The target was ribonuclease P protein subunit p14 from Syngnathus, with this sequence: MNPESTDEPIVYRSVVLKDVAPYQYMKVCLVLEDKSTKVSEVDLKYFIISGLKSLHGEVGAALHFDVFKYDEDTLTAFLRVSKSGLVKLWSSLTLLGFYNNQCCAFRVLQVSPFLLSLTGNSRELELD

The starting design was a 63-residue minibinder: GEEEKRRRVAFLLLRLRNIAQAARFLAELLEEDEDDPEEIYSILRQFAKLFRSLAREIEEFLQ

Predicted structure:
Amino acid sequence: MNPESTDEPIVYRSVVLKDVAPYQYMKVCLVLEDKSTKVSEVDLKYFIISGLKSLHGEVGAALHFDVFKYDEDTLTAFLRVSKSGLVKLWSSLTLLGFYNNQCCAFRVLQVSPFLLSLTGNSRELELD
Amino acid sequence: GEEEKRRRVAFLLLRLRNIAQAARFLAELLEEDEDDPEEIYSILRQFAKLFRSLAREIEEFLQ
């Protein structure tokens, strides 16, 4: 058996696989010092944009990402971003440490090119 | 009080773990040569600065 003899089919398949995963999905939870703080989806998005702008400038502030599901009770958000934008988004979430003068941190729970692979995600997303 | 101190340390530890998680991801990208290495190096330098700042806060807390 010779693995090099399969390079031609592998090359074709490799090109197809690169085209299949244009997005990355992140499941994150915002952890705040004051648990009574309410954060709307709009507030959450602007907070993340502020981190993108602070770390990456106006290029970061212009990064396209979506908050496609958000639970205000648990502060759990599901984000979608282009594959090329994941580095900027993840690094900005990591560096964010203050929300409205209180300590915070994002907990990055899952990152995947497939929406259905998020923890508890396929059933929650389909039923909700 | 003791509860506020415990909460503050928990945040510092969570942020340190976040840095480690993200840094591991970035290191894997560098090995694959699929992204801009200069951007990744710049981010890793920012992570190092934050890590030192958080570690100093913990050290001062223990004094």
């Amino acid at each position: 058996m010779n693995p090099e003899s399969t390079d031609e089919p592998i090359v074709y398949r490799s090109v197809v696989l690169k085209d299949v995963a244009p997005y990355q999905y992140m499941k994150v939870c915002l952890v705040l010092e004051d648990k009574s703080t309410k954060v709307s989806e709009v507030d959450l998005k602007y907070f993340i944009i502020s981190g993108l702008k602070s770390l990456h400038g106006e290029v970061g502030a212009a990064l396209h990402f979506d908050v496609f599901k958000y639970d205000e009770d648990t502060l759990t958000a599901f984000l979608r971003v282009s594959k090329s934008g994941l580095v900027k988004l993840w690094s900005s979430l990591t560096l964010l440490g203050f929300y409205n003068n209180q300590c915070c941190a994002f907990r990055v729970l899952q990152v995947s090119p497939f929406l259905l692979s998020l923890t508890g995600n396929s059933r929650e997303l389909e039923l909700d | 009080g003791e509860e506020e101190k415990r909460r503050r340390v928990a945040f510092l530890l969570l942020r340190l773990r976040n840095i480690a998680q993200a840094a591991r991801f970035l290191a894997e990208l560098l090995e694959e040569d699929e992204d801009d290495p200069e951007e990744i190096y710049s981010i890793l330098r920012q992570f190092a600065k934050l890590f030192r700042s958080l570690a100093r806060e913990i050290e001062e807390f223990l004094q």

The site combined a helical face of the target, including Leu86, Val87, Trp90, Ser91, Thr94 and Leu95, with strands bearing Val31 and Cys104 to Val108. The binder's first helix ran across both, with Phe11 and Leu14 at the strands and Ala22 and Phe25 against target Trp90. Its second helix brought Ile43, Phe47 and Leu50 to the patch around target Ser91 and Leu95. All structures and binding effects described here were computed, not measured.

The first mutant, with lysine in place of Arg15 and phenylalanine in place of Leu26, was predicted to associate less readily than the starting design. Arg15 had donated a hydrogen bond to the backbone of target Leu95 and touched Gly97; the lysine lay against target Ala105 instead. Phe26 kept the contact with target Val87 and added Ser91, but binder Ala22 lost target Thr94, possibly because the larger ring disturbed the fit nearby.

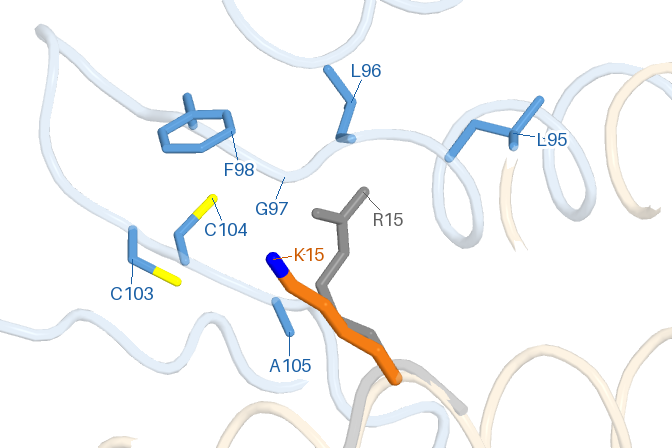
Lysine in place of Arg15 near target Leu95, Gly97 and Ala105, with the old side chain gray, the new one orange and target residues blue. Throughout, dashed lines are the polar contacts of just the one model drawn; the description keeps to bonds found in a majority of the models.

Modelling placed a mutant with glutamine in place of Arg8 and leucine in place of Phe47 below the running best, still the starting design. Arg8 had only grazed target Cys103, and the glutamine made no lasting contact. Phe47 had spanned target Ser91, Thr94 and Leu95, whereas leucine reached only the last two, suggesting that the smaller side chain underfilled this patch.

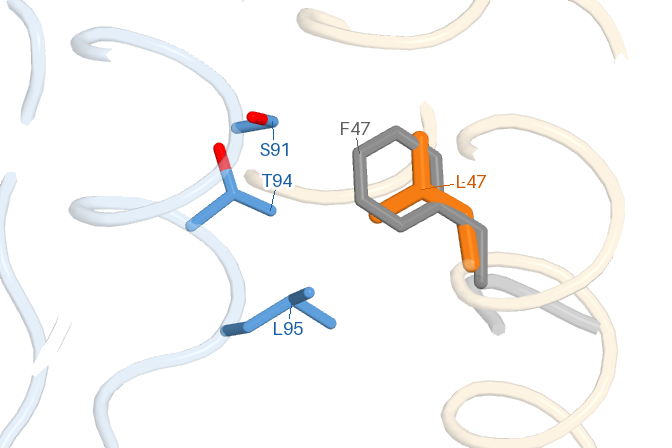
Leucine in place of Phe47, with target Ser91, Thr94 and Leu95.

With methionine in place of Asn18 and lysine in place of Gln46, the complex showed improved predicted binding. Asn18 had hydrogen-bonded to the backbone of target Phe106; methionine gave that up and lay against Phe106 and Arg107. Lys46 rested on target Leu55, which the glutamine had scarcely reached, and binder Ile19 met target Thr94. Both new side chains offered long, flexible nonpolar stretches, which may have buried more surface. This mutant became the running best.

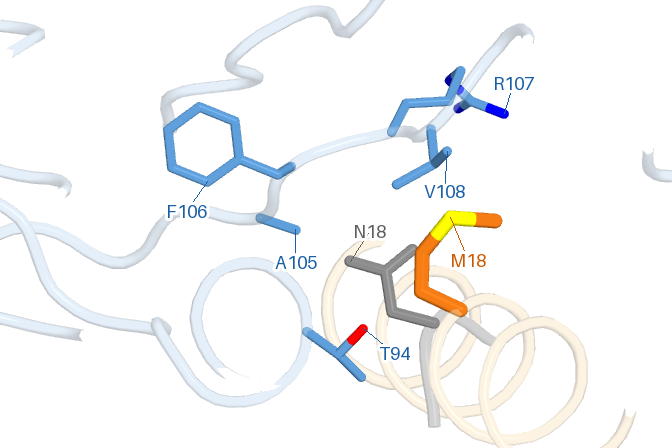
Methionine in place of Asn18, with target Phe106 and Arg107.

A mutant carrying tyrosine in place of Asp35 and serine in place of Gln63 was expected to bind less readily than the new running best. Neither original residue had held a contact, nor did the serine. Tyr35 reached from the binder's loop to target Val87, while binder Met18 lost target Phe106. These small changes offered no clear explanation.

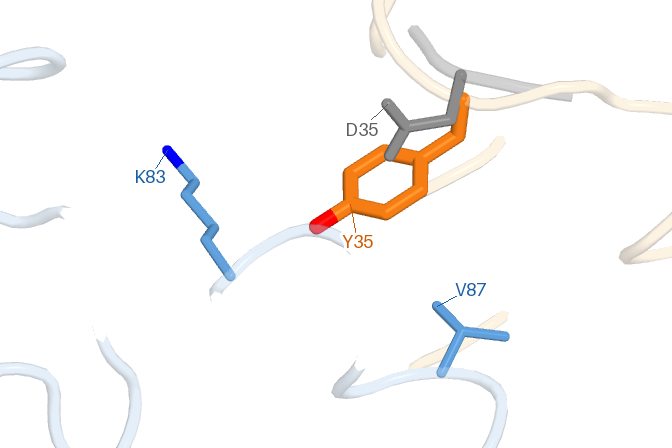
Tyrosine in place of Asp35, with target Lys83 and Val87.

The calculations put lysine in place of Arg15, now paired with methionine in place of Gln21, about level with the running best. Lys15 again traded the hydrogen bond to target Leu95 for contact with Ala105. Met21 stayed on target Trp90 and replaced a backbone hydrogen bond to Val108 with nonpolar contact, and binder Met18 also reached that valine. Added packing may have offset the lost bonds. Neither swap was kept.

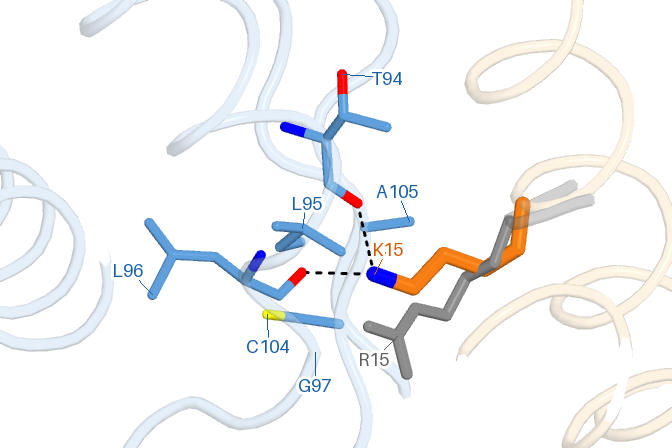
Lysine in place of Arg15, with target Leu95, Gly97 and Ala105.

Following the introduction of lysine in place of Ala22 and leucine in place of Phe25, predicted binding was severely impaired. Ala22 had fitted against target Trp90 and Thr94, and Phe25 had covered target Leu86, Val87 and Trp90. The mutant could not be positioned reliably, so its contacts were unknown. A long, charged chain plausibly found no room where a methyl group had sat, and leucine offered less surface than the ring.

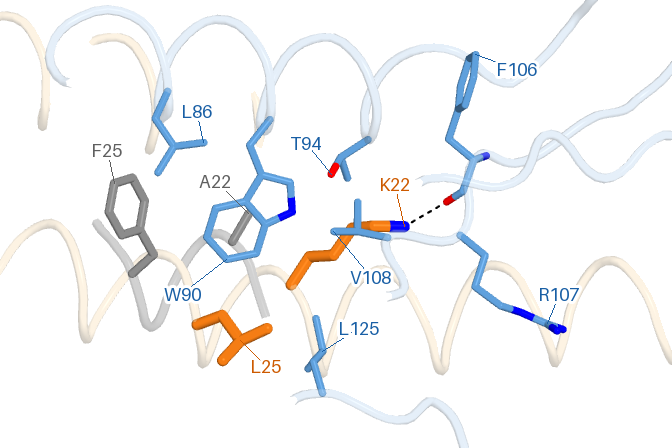
Lysine in place of Ala22 and leucine in place of Phe25, with target Leu86, Trp90 and Thr94.

The mutant with aspartate in place of Leu29 and histidine in place of Phe47 was modelled as associating far less readily than the running best. Position 29 only brushed target Val87, before and after. His47 retained target Ser91 and Thr94 but lost Leu95, as might be expected of a smaller, more polar ring. Aspartate, a poor helix former, may also have unsettled the first helix. A new salt bridge from binder Glu34 to target Lys83 did not make up the difference.

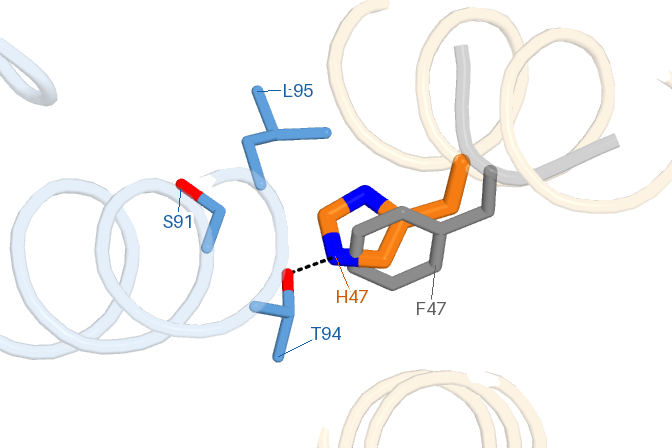
Histidine in place of Phe47, with target Ser91, Thr94 and Leu95.

Prediction ranked aspartate in place of Leu14, together with arginine in place of Ala22, far below the running best. Leu14 had lain across target Val31, Ala105 and Arg107, and no dependable binding arrangement emerged for the mutant. Both swaps put charge where nonpolar groups had been packed, and the arginine added bulk beside target Trp90, so either could have been responsible.

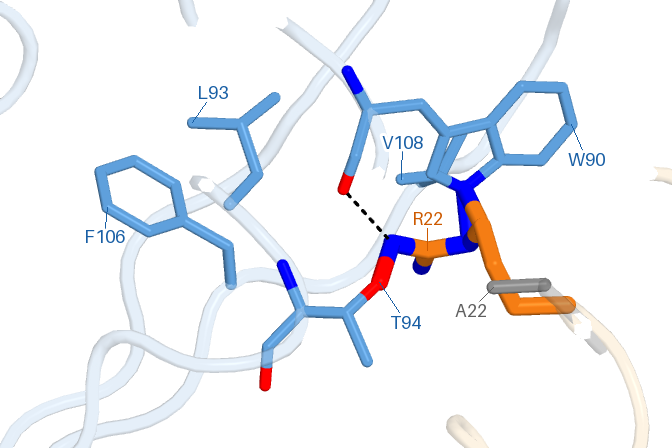
Arginine in place of Ala22, with target Trp90 and Thr94.

With phenylalanine in place of Arg15 and leucine in place of Met18, computed binding was greatly weakened. Phe15 lay on target Leu96 and Gly97 but could not hydrogen-bond to the Leu95 backbone. Leu18 kept only Arg107 of the methionine's two target partners, and binder Leu50 came away from target Leu95. These less flexible side chains perhaps conformed poorly to the surface.

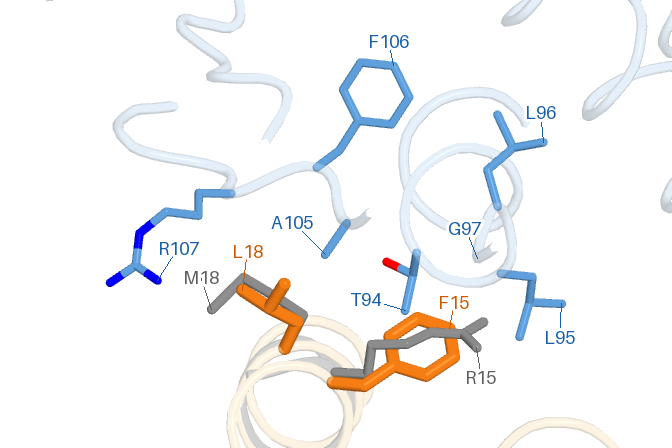
Phenylalanine in place of Arg15 and leucine in place of Met18, with target Leu95 to Gly97, Phe106 and Arg107.

A mutant bearing methionine in place of Arg15 and glutamate in place of Ile43 was predicted to bind far less readily than the running best. Met15 lost the backbone hydrogen bond and merely skimmed target Gly97, Cys104 and Ala105. Ile43 had sat against target His56 and Ser91; glutamate hydrogen-bonded to Ser91 but left His56. That bond may not have repaid the cost of stripping water from a carboxylate.

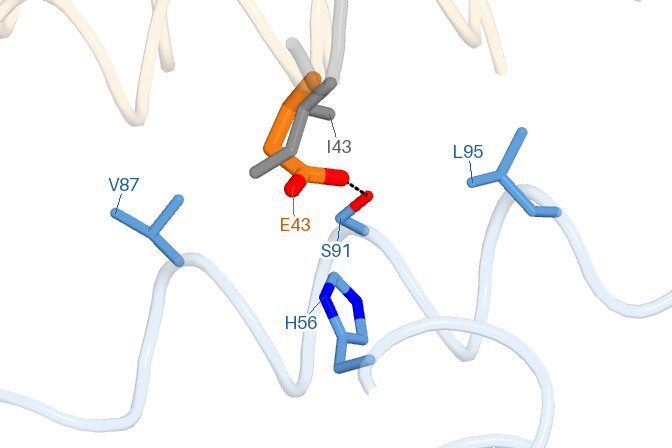
Glutamate in place of Ile43, with target His56 and Ser91.

Modelling left threonine in place of Arg24, with arginine in place of Glu32, roughly level with the running best, and the swaps were dropped. Neither position held a steady contact with the target before or after, which probably explained why even a charge reversal mattered so little.

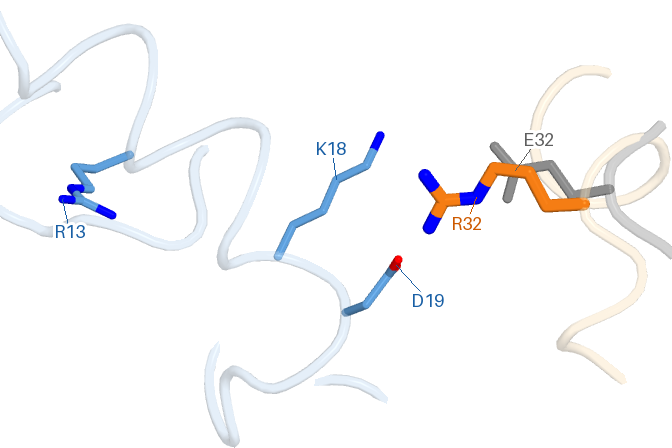
Arginine in place of Glu32, with target Arg13, Lys18 and Asp19.

After proline was put in place of Ala22 and leucine in place of Lys46, the complex showed impaired predicted binding. Pro22 still touched target Trp90 and Thr94, while position 46 moved from target Leu55 to Leu95. Nearby, binder Ile19 lost target Thr94, and binder Gln21 lost its hydrogen bond to target Val108. Proline lacks the amide hydrogen that a helix needs, so local distortion was a likely cause.

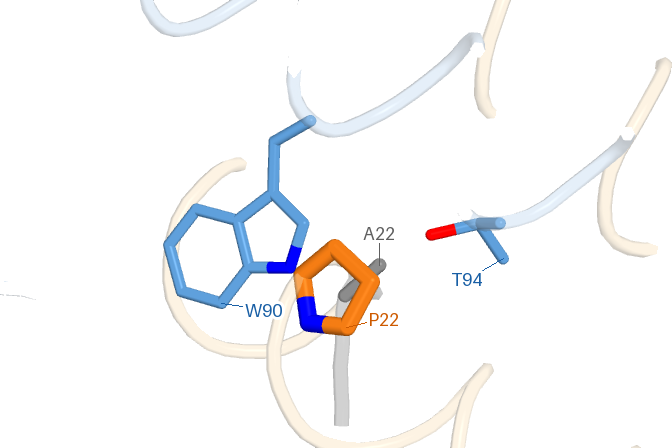
Proline in place of Ala22, with target Trp90 and Thr94.

The mutant with glycine in place of Ala22 and aspartate in place of Phe25 was expected to associate much less readily than the running best. Gly22 lost target Trp90 and hardly reached Thr94; Asp25 kept Trp90 but neither Leu86 nor Val87. Binder Leu26 and Leu29 gained contacts in this area, yet Leu14 and Arg15 lost some of theirs farther along the helix. Removing so much nonpolar surface seemed to have reseated it.

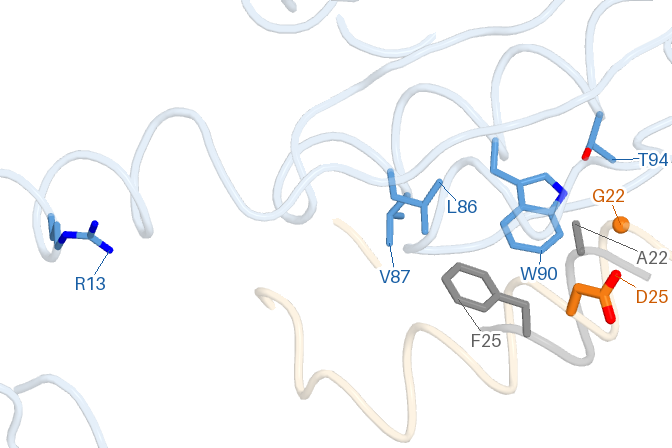
Glycine in place of Ala22 and aspartate in place of Phe25, with target Leu86, Val87, Trp90 and Thr94.

The calculations placed leucine in place of Phe25, combined with asparagine in place of Ile43, far below the running best. Leu25 held only Trp90 of the ring's three target partners, and Asn43 left target His56 and Ser91 for Val87. The whole binder shifted, with its Leu14 losing target Val31, as though weakening a support on each helix had let it slide.

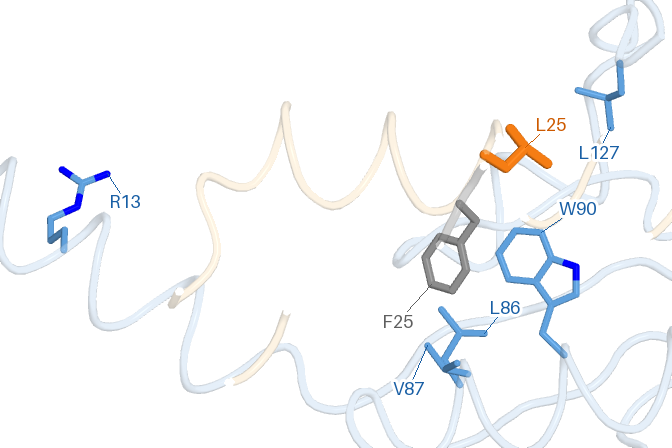
Leucine in place of Phe25, with target Leu86, Val87 and Trp90.

With leucine in place of Phe11 and glutamate in place of Leu29, predicted binding improved. Leu11 kept target Val31, Glu33, Cys103 and Cys104, giving up only Leu32, and Glu29 remained at the fringe of target Val87. Binder Arg8, Arg15 and Lys46 gained target Cys103, Ala105 and Leu95, respectively, although binder Met18 lost target Phe106. The smaller leucine may have let the helix settle closer, and glutamate may have suited a largely exposed position. Both swaps passed into the running best.

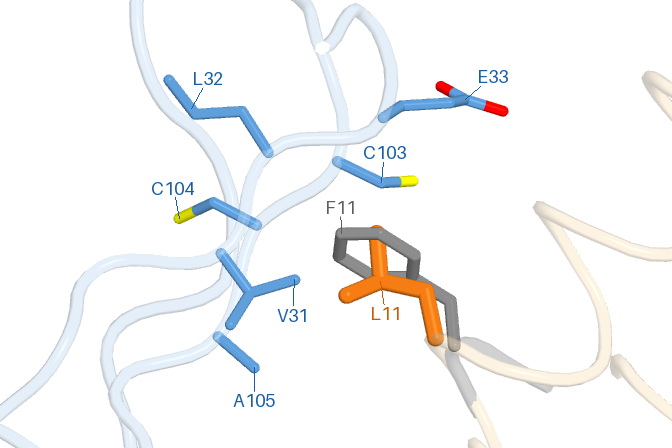
Leucine in place of Phe11, with target Val31, Glu33, Cys103 and Cys104.

A mutant with threonine in place of Ile19 and methionine in place of Ile43 was modelled as binding less readily than this running best. Thr19 still met target Thr94, and Met43 added target Leu55 to His56 and Ser91. The contacts did not account for the decline, though threonine offered less nonpolar surface and methionine had more flexibility to lose on binding.

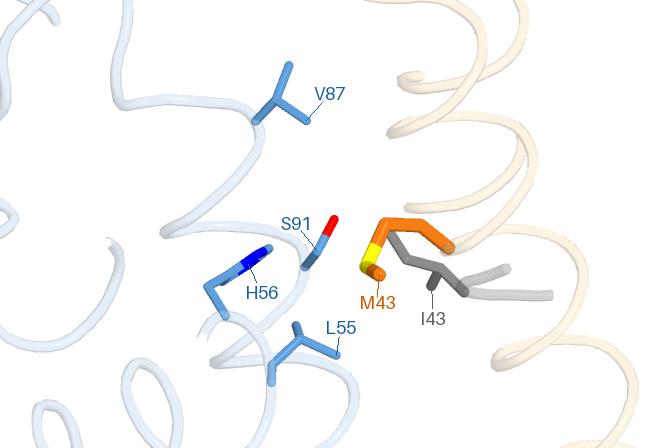
Methionine in place of Ile43, with target Leu55, His56 and Ser91.

The best design overall carried Leu11, Met18, Glu29 and Lys46, and it ranked above the start with a confidently predicted interface. Its sequence was: GEEEKRRRVALLLLRLRMIAQAARFLAEELEEDEDDPEEIYSILRKFAKLFRSLAREIEEFLQ

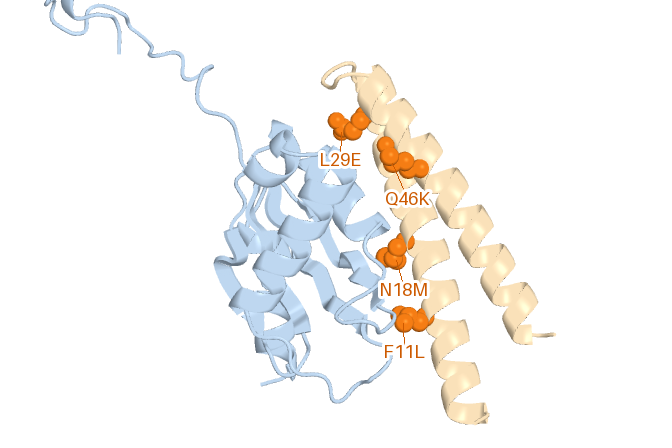
The final complex, with the target pale blue, the binder pale orange and side chains that differ from the start as orange spheres.

Because every swap came paired with another, the preferences of single positions remained inferences. The predictions favored a nonpolar center on the binder: small, helix-forming Ala22 against target Trp90 and Thr94, Phe25 over target Leu86, Val87 and Trp90, Ile43 at target His56 and Ser91, and Phe47 across target Ser91, Thr94 and Leu95. Along the target's strands they favored leucines at binder positions 11 and 14 and a flexible methionine at 18.

Around this center, the favored design used long polar side chains: Arg15 and Gln21 bonded to the target backbone, Lys46 lay on target Leu55 and Leu95, and Arg8, Glu34 and Glu39 paired with target Glu33, Lys83 and Lys88. Lysine at 15 with methionine at 21 was tolerated, as were changes at 24 and 32. The predictions argued against bulk, proline or glycine at binder position 22, smaller side chains at 25 and 47, and charged or polar groups at 14, 25 and 43.